The binder covered a patch of single-stranded DNA-binding protein made of several strands and their adjoining loops, where exposed hydrophobic and aromatic side chains lie among charged ones. The design was a 79-residue minibinder with three helices. All structures and binding outcomes here were computed, and none was measured in an experiment.

Target sequence: MSGSVNKVILVGNLGKDPEVRRGQSGAKIVSFSLATSDTWNDRVSGERRERTEWHRIVIFNDRLADLAESFLRKGRKVYLEGALQTRKWTGQDGTENYTTEVIVDRFRGELVLLDSRPEGETQF

Starting binder: MPPLTDQIEALLIAFFYKRRRYAETKDPEDELIYKLAYAELKRRGANPEEYGKKYGDYFLKLFKRNGLDEKALELFVPQ

Backbone model:
Amino acid sequence: MSGSVNKVILVGNLGKDPEVRRGQSGAKIVSFSLATSDTWNDRVSGERRERTEWHRIVIFNDRLADLAESFLRKGRKVYLEGALQTRKWTGQDGTENYTTEVIVDRFRGELVLLDSRPEGETQF
Amino acid sequence: MPPLTDQIEALLIAFFYKRRRYAETKDPEDELIYKLAYAELKRRGANPEEYGKKYGDYFLKLFKRNGLDEKALELFVPQ
Repeated sequence: MSGSVNKVILVGNLGKDPEVRRGQSGAKIVSFSLATSDTWNDRVSGERRERTEWHRIVIFNDRLADLAESFLRKGRKVYLEGALQTRKWTGQDGTENYTTEVIVDRFRGELVLLDSRPEGETQF
Repeated sequence: MPPLTDQIEALLIAFFYKRRRYAETKDPEDELIYKLAYAELKRRGANPEEYGKKYGDYFLKLFKRNGLDEKALELFVPQ
């Protein structure tokens, strides 16, 4: 094992239904955006406030890709484990771009479909 | 005891499941994950045994539905 750690754990909700594609080998690749949110009451106005961060998720794990394609829909809540990966790509105008993704691969990733919890009356 | 929020739930899943995985795999990364999850739960005043006792049926259903090893919960869920 290397001397570094690259681990991401997220719990959040899907922003859209997953997208499915095939890699060069024919292997299924599932991607989606995952929202994580902070909520608080504004000290001055008393209004409820919310800040949302979006994470791009890409699943290369065959079993978890099948699970995601079959059961994940817009709004579904999941727990996942993955790693950060930044890929470089060139736009049509020649501009170099970078995209950071959370990668769920065969060996080090997890995907857990969450249900409604018995947490009490109000969520947020 | 703190409510079962998304953050507490995530930490509990990481703790219960990865501790079980480490017992079987001896993979140092599994050990790192569950120990870090435990440390953060402790910092938040969240005792995993209390959640296993109070929400055991919820976690058992969650693990069964997702094909996770239910033995992860045996030590903390009342019989």

Each variant was built on the best design so far, which I call the reference, and compared with it. Mutations always refer to the binder.

The first mutation was I13K, in helix 1, where the isoleucine lay against the target's Y79. The variant ranked far worse, and the model could not place it reliably on the target. Swapping a branched hydrocarbon for a charged chain probably spoiled a hydrophobic contact with the ring.

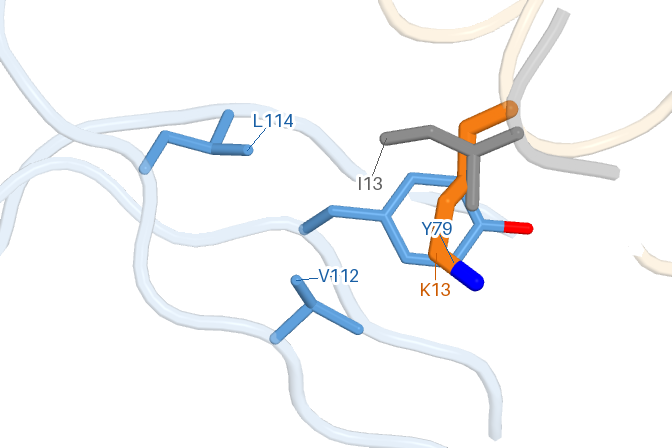
I13K near target Y79, V112 and L114, with the old side chain gray, the new one orange and target residues blue. In every panel, a dashed line is a polar contact in that particular model; only those that persist from model to model count as bonds in the text.

T5E, Y58D and L62K came together. Loop residue T5 grazed the target's R117, while in helix 3, Y58 rested on target R117 and P118, and L62 on V112 and L114. This was a poorer predicted binder, with an uncertain placement. Charging two packing positions is a plausible cause, though the three mutations cannot be separated.

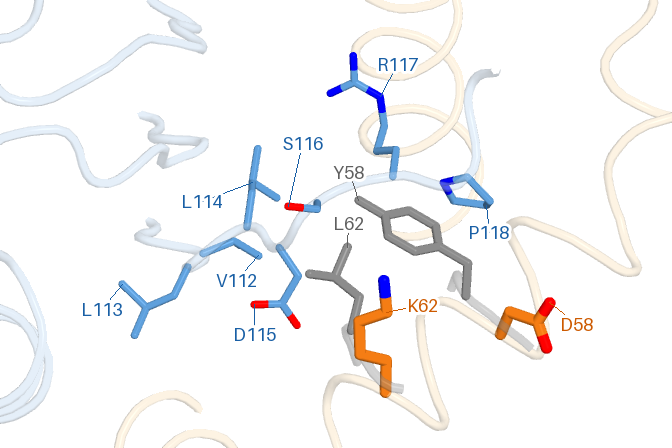
L62K and Y58D, laid onto the reference pose, beside target residues V112 through P118.

E9L replaced a helix 1 glutamate that leaned on the target's R117 and formed a salt bridge with it. The variant ranked better and became the reference. The leucine met target L114, and binder Y55 picked up a contact with target E121. Hydrophobic packing here was apparently worth more than the salt bridge.

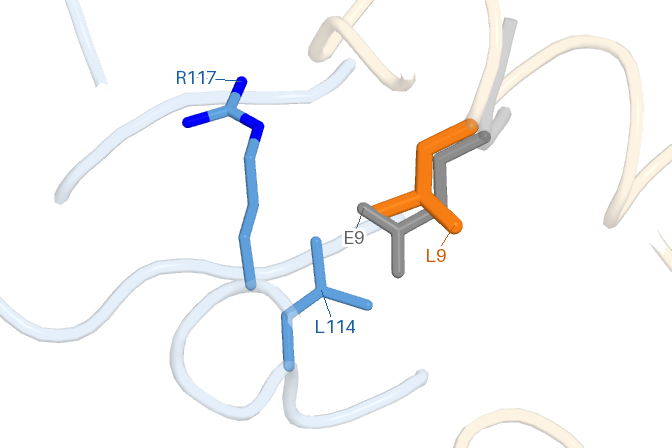
E9L with target L114 and R117.

L32I altered a helix 2 residue that sat against the target's V5. Predicted binding was about the same, so the reference stayed. Isoleucine only brushed V5, suggesting that close packing there mattered little.

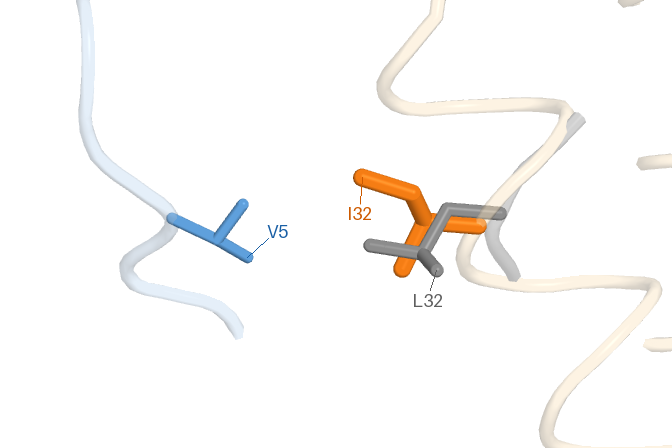
L32I beside target V5.

Next came L9Y, A10G and L62E, at residues touching the target's L114, its Y79, and its V112 and L114, respectively. By the model, this variant was far less likely to bind, and no dependable pose emerged. A bulky ring, a helix-weakening glycine and a charge against hydrophobic side chains could each have contributed.

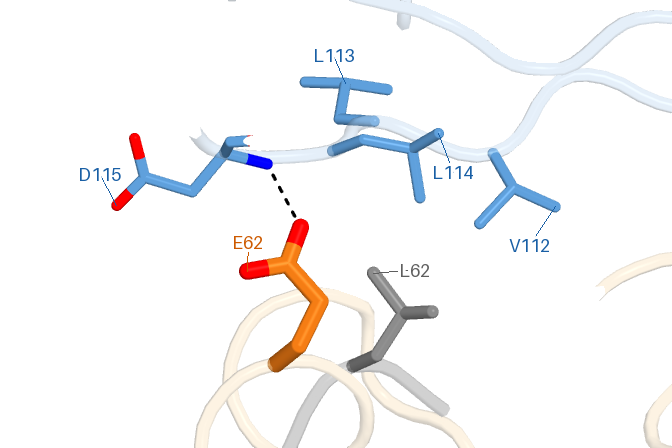
L62E with target V112, L113, L114 and D115.

I8E changed a helix 1 residue with no lasting target contact. The ranking was essentially unchanged, and the mutation was not kept. Glutamate made no steady contact either. Binder L4 lost its backbone hydrogen bond to target R117, binder D6 its salt bridge to R117, and binder Y55 its contact with target P118, all at no evident cost.

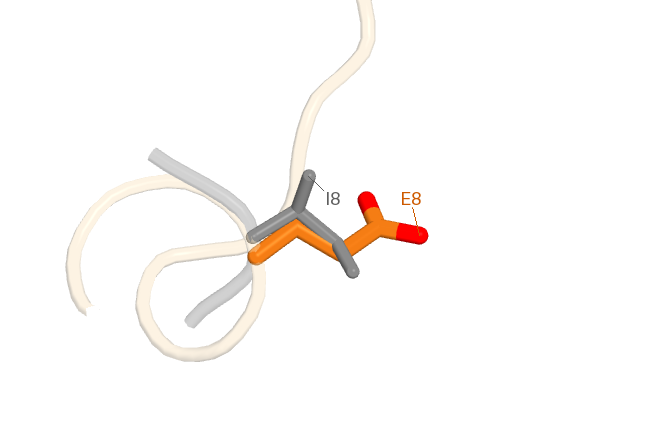
I8E, with no target residue close enough to draw.

A14Y enlarged a helix 1 alanine that lightly touched the target's I9 and Y79. It gave a far poorer predicted binder, which the model could not position with confidence. The likely explanation is that the gap above those strands was too narrow for a tyrosine ring.

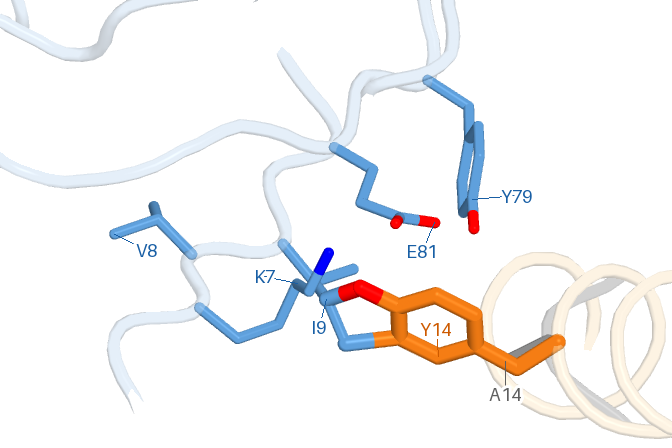
A14Y among target K7, V8, I9, Y79 and E81.

R65K swapped a helix 3 arginine that was salt-bridged to the target's D115. The variant ranked about level with the reference, which was retained. Lysine lacked the bridge and sat near the like charge of target R76, so that ion pair seems to have been dispensable.

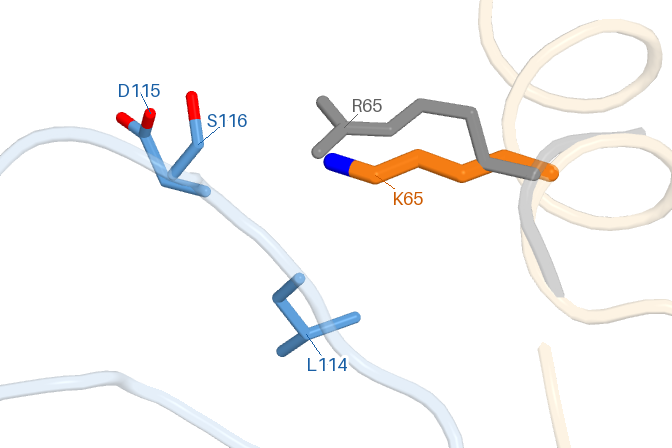
R65K with target L114, D115 and S116.

K18H changed a helix 1 lysine that formed salt bridges with the target's E81 and E110 but also lay close to its positive K7. This was a far better predicted binder and became the new reference, now carrying E9L and K18H. Histidine lay against E81 and hydrogen-bonded to it, while binder L68 lost touch with target V112. A shorter, mostly neutral side chain probably kept a polar partner for E81 while relieving the repulsion from K7.

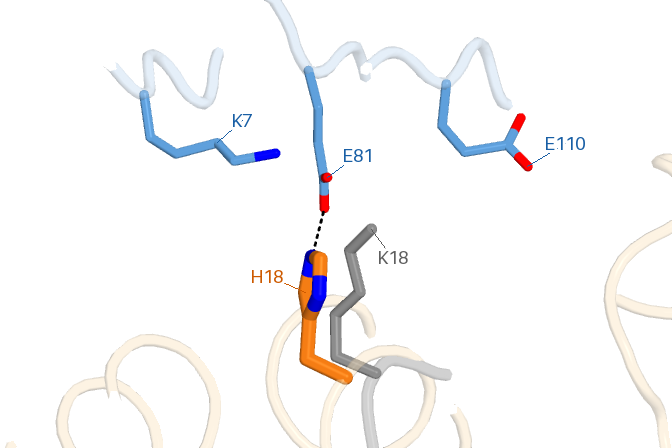
K18H with target K7, E81 and E110.

L32I was tried again on this reference, where the leucine still rested on the target's V5. The ranking hardly moved, and leucine was kept. As before, isoleucine made only glancing contact with V5, consistent with a tolerant position at the edge.

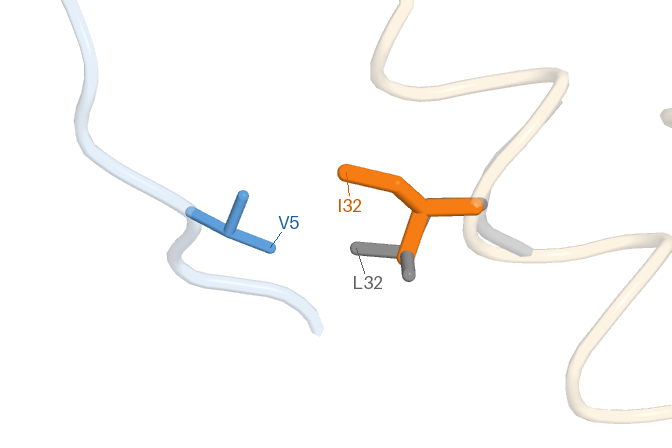
L32I and target V5 in the K18H background.

P78K changed a loop proline near the binder's C-terminus that had no steady target contact. By the model, the variant was about as likely to bind, and it was set aside. Lysine found no partner. Binder L4 let go of target R117, and binder Y55 of target P118, again suggesting that these contacts were not essential.

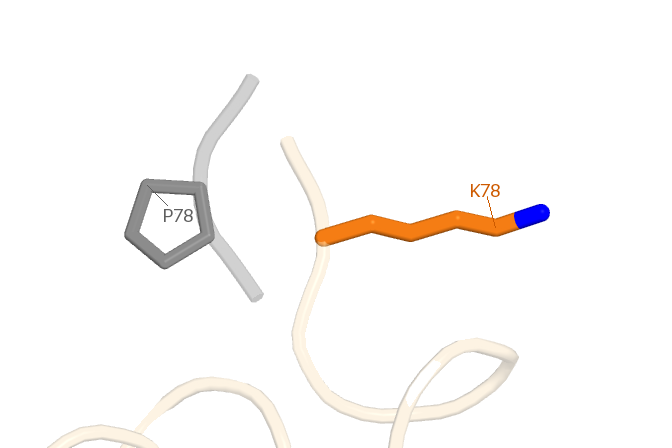
P78K, with the old binder laid onto the new pose and no target residue near enough to draw.

E29K, L62V and R65Y were combined. E29, in helix 2, had salt bridges to the target's K7 and R108, L62 lay on target V112 and L114, and R65 paired with target D115. The variant ranked far worse. The new lysine merely skimmed target S2 and S4, and the valine reached only L114. The tyrosine lay against target R76 and L113, hydrogen-bonding to R76. Binder R21 gained a salt bridge to target E110, while binder L4 and D6 lost packing with R117 and K77, respectively. The charge reversal and the smaller residue at 62 are both suspects, but neither was isolated.

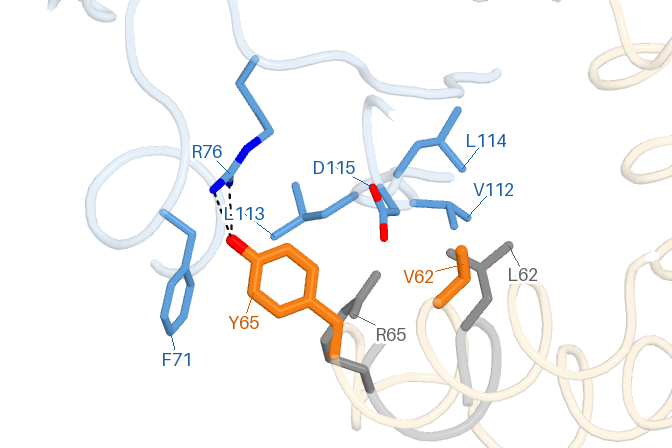
R65Y and L62V with target F71, R76 and V112 through D115.

I33K replaced a helix 2 isoleucine that lay against the target's K7. The result was a far poorer predicted binder with no trustworthy pose. Isoleucine could pack with the hydrocarbon part of K7, whereas lysine presumably brought repulsion from both K7 and nearby target R108.

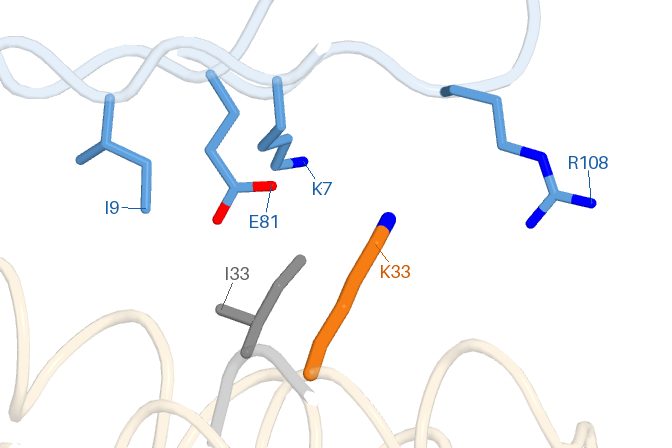
I33K among target K7, I9, E81 and R108.

L4K, A14M and I33L followed. L4 touched the target's R117 and hydrogen-bonded to it through the backbone, A14 grazed target I9 and Y79, and I33 rested on target K7. This variant was far less likely to bind, by the model, and its pose shifted. The lysine had no steady contact, the methionine pressed on I9, and the leucine kept K7. Binder D6 lost its bridge to R117, and binder Y55 and Y58 came off target P118. Crowding at 14 would fit the A14Y result, but the other mutations may share the blame.

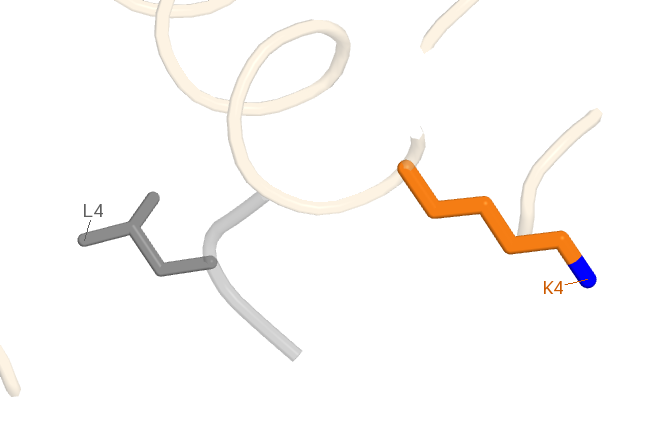
L4K, with the old binder laid onto the new pose and no target residue within drawing range.

L62F changed only the leucine lying across the target's V112 and L114. It ranked far worse. Phenylalanine kept L114 but lost V112, which suggests that the position needed leucine's shape as well as its hydrophobicity.

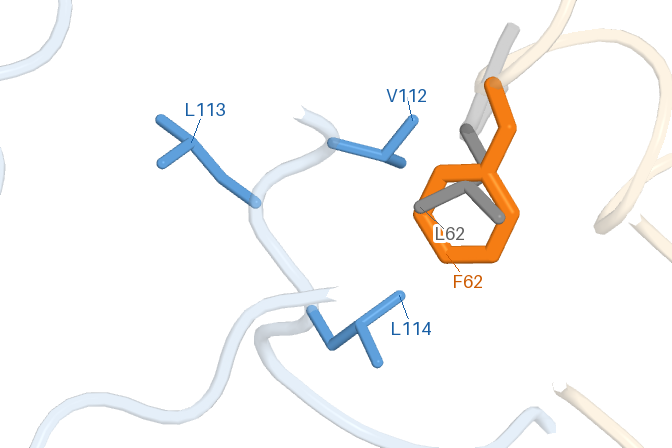
L62F with target V112, L113 and L114.

L9G removed a side chain that, in this reference, touched the target's L114 and R117. The variant was a far poorer predicted binder. Glycine made no lasting contact, and binder L4 and D6 also lost their hold on R117. Lost packing and a more flexible helix probably both counted.

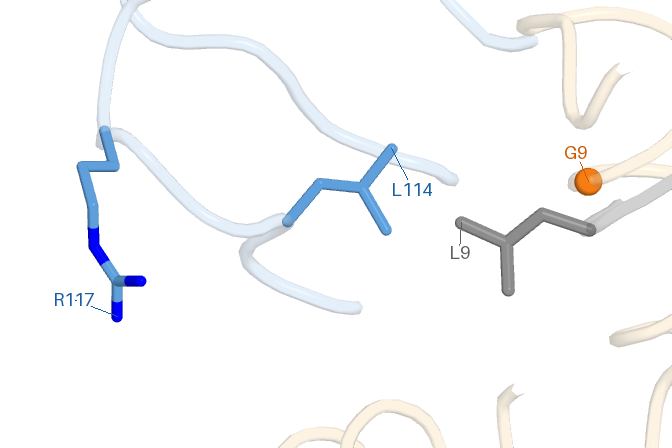
L9G with target L114 and R117.

A14D put an acid in place of the alanine that skimmed the target's I9 and Y79. By the model, binding was far less likely, and the placement was unreliable. Aspartate would probably be partly buried close to target E81, so charge as well as size may be a problem here.

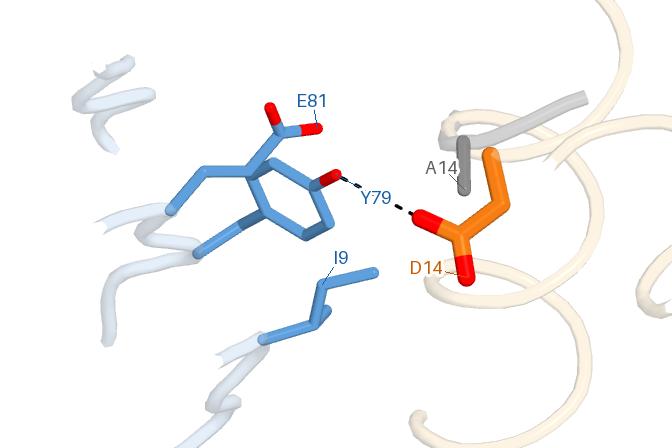
A14D with target I9, Y79 and E81.

D6N neutralized a helix 1 aspartate that touched the target's V11 and K77 and formed salt bridges with K77 and R117. It ranked far worse. Asparagine kept the packing but neither bridge, and binder L4 and Y55 lost target R117 and P118. Since the shapes are so similar, the charge was probably what mattered. The K77 bridge may be the more important, as I8E had lost the R117 bridge without penalty.

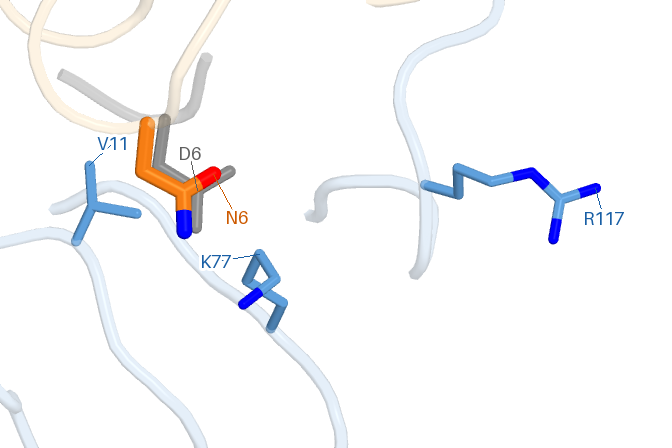
D6N with target V11, K77 and R117.

M1L, Y17H and A23E were made together. M1 and A23 had no steady target contact, while Y17, in helix 1, lay against the target's E110 and hydrogen-bonded to it. The variant was a better predicted binder and became the reference. Histidine kept both interactions with E110, and the other two new residues stayed off the target. Binder R21 gained a salt bridge to E110, while binder E29 lost its bridge to target K7. The smaller ring may have made room for R21, but no mutation can be credited alone.

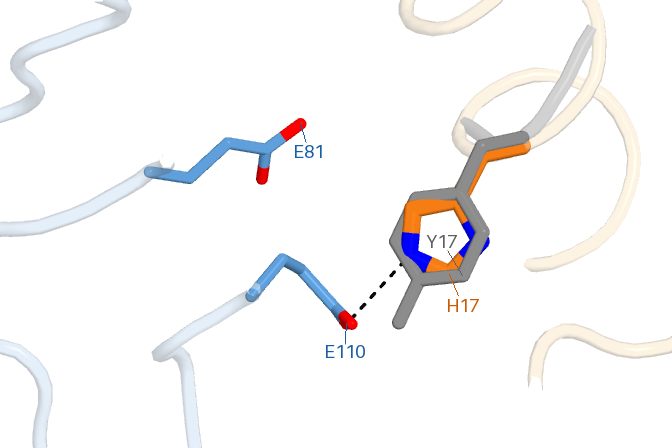
Y17H with target E81 and E110.

That design was the best overall. It carried M1L, E9L, Y17H, K18H and A23E, had a confidently modelled interface, and ranked far better than the start.

Final binder: LPPLTDQILALLIAFFHHRRRYEETKDPEDELIYKLAYAELKRRGANPEEYGKKYGDYFLKLFKRNGLDEKALELFVPQ

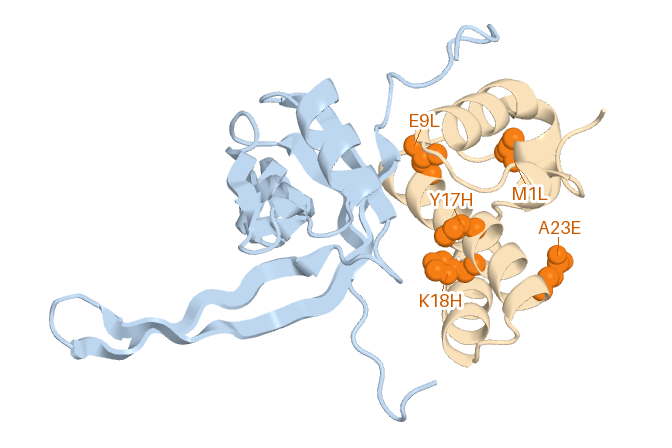
The final complex, with the target pale blue, the binder pale orange and side chains that differ from the start as orange spheres.

For this target, the predictions favor well-fitted hydrophobic contacts: binder L9 on target L114, binder I13 and A10 on target Y79, binder L62 across target V112 and L114, and binder I33 along target K7. They favor a small, uncharged residue at binder position 14.

Among polar contacts, they favor an acid at binder position 6 for target K77 and R117, and histidine over lysine at 18 for target E81. In the final model, binder H17 and R21 also engaged target E110, binder D27 and E29 paired with target R108, binder Y55 and Y58 rested on target P118, and binder N66 hydrogen-bonded to the backbone of target L113, though none of these was tested by a single mutation. Binder positions 8, 32, 65 and 78 tolerated the single changes tried.

The predictions argue against lysine at binder positions 13 or 33, bulk or charge at 14, glycine at 9, phenylalanine at 62, and removing the charge at 6.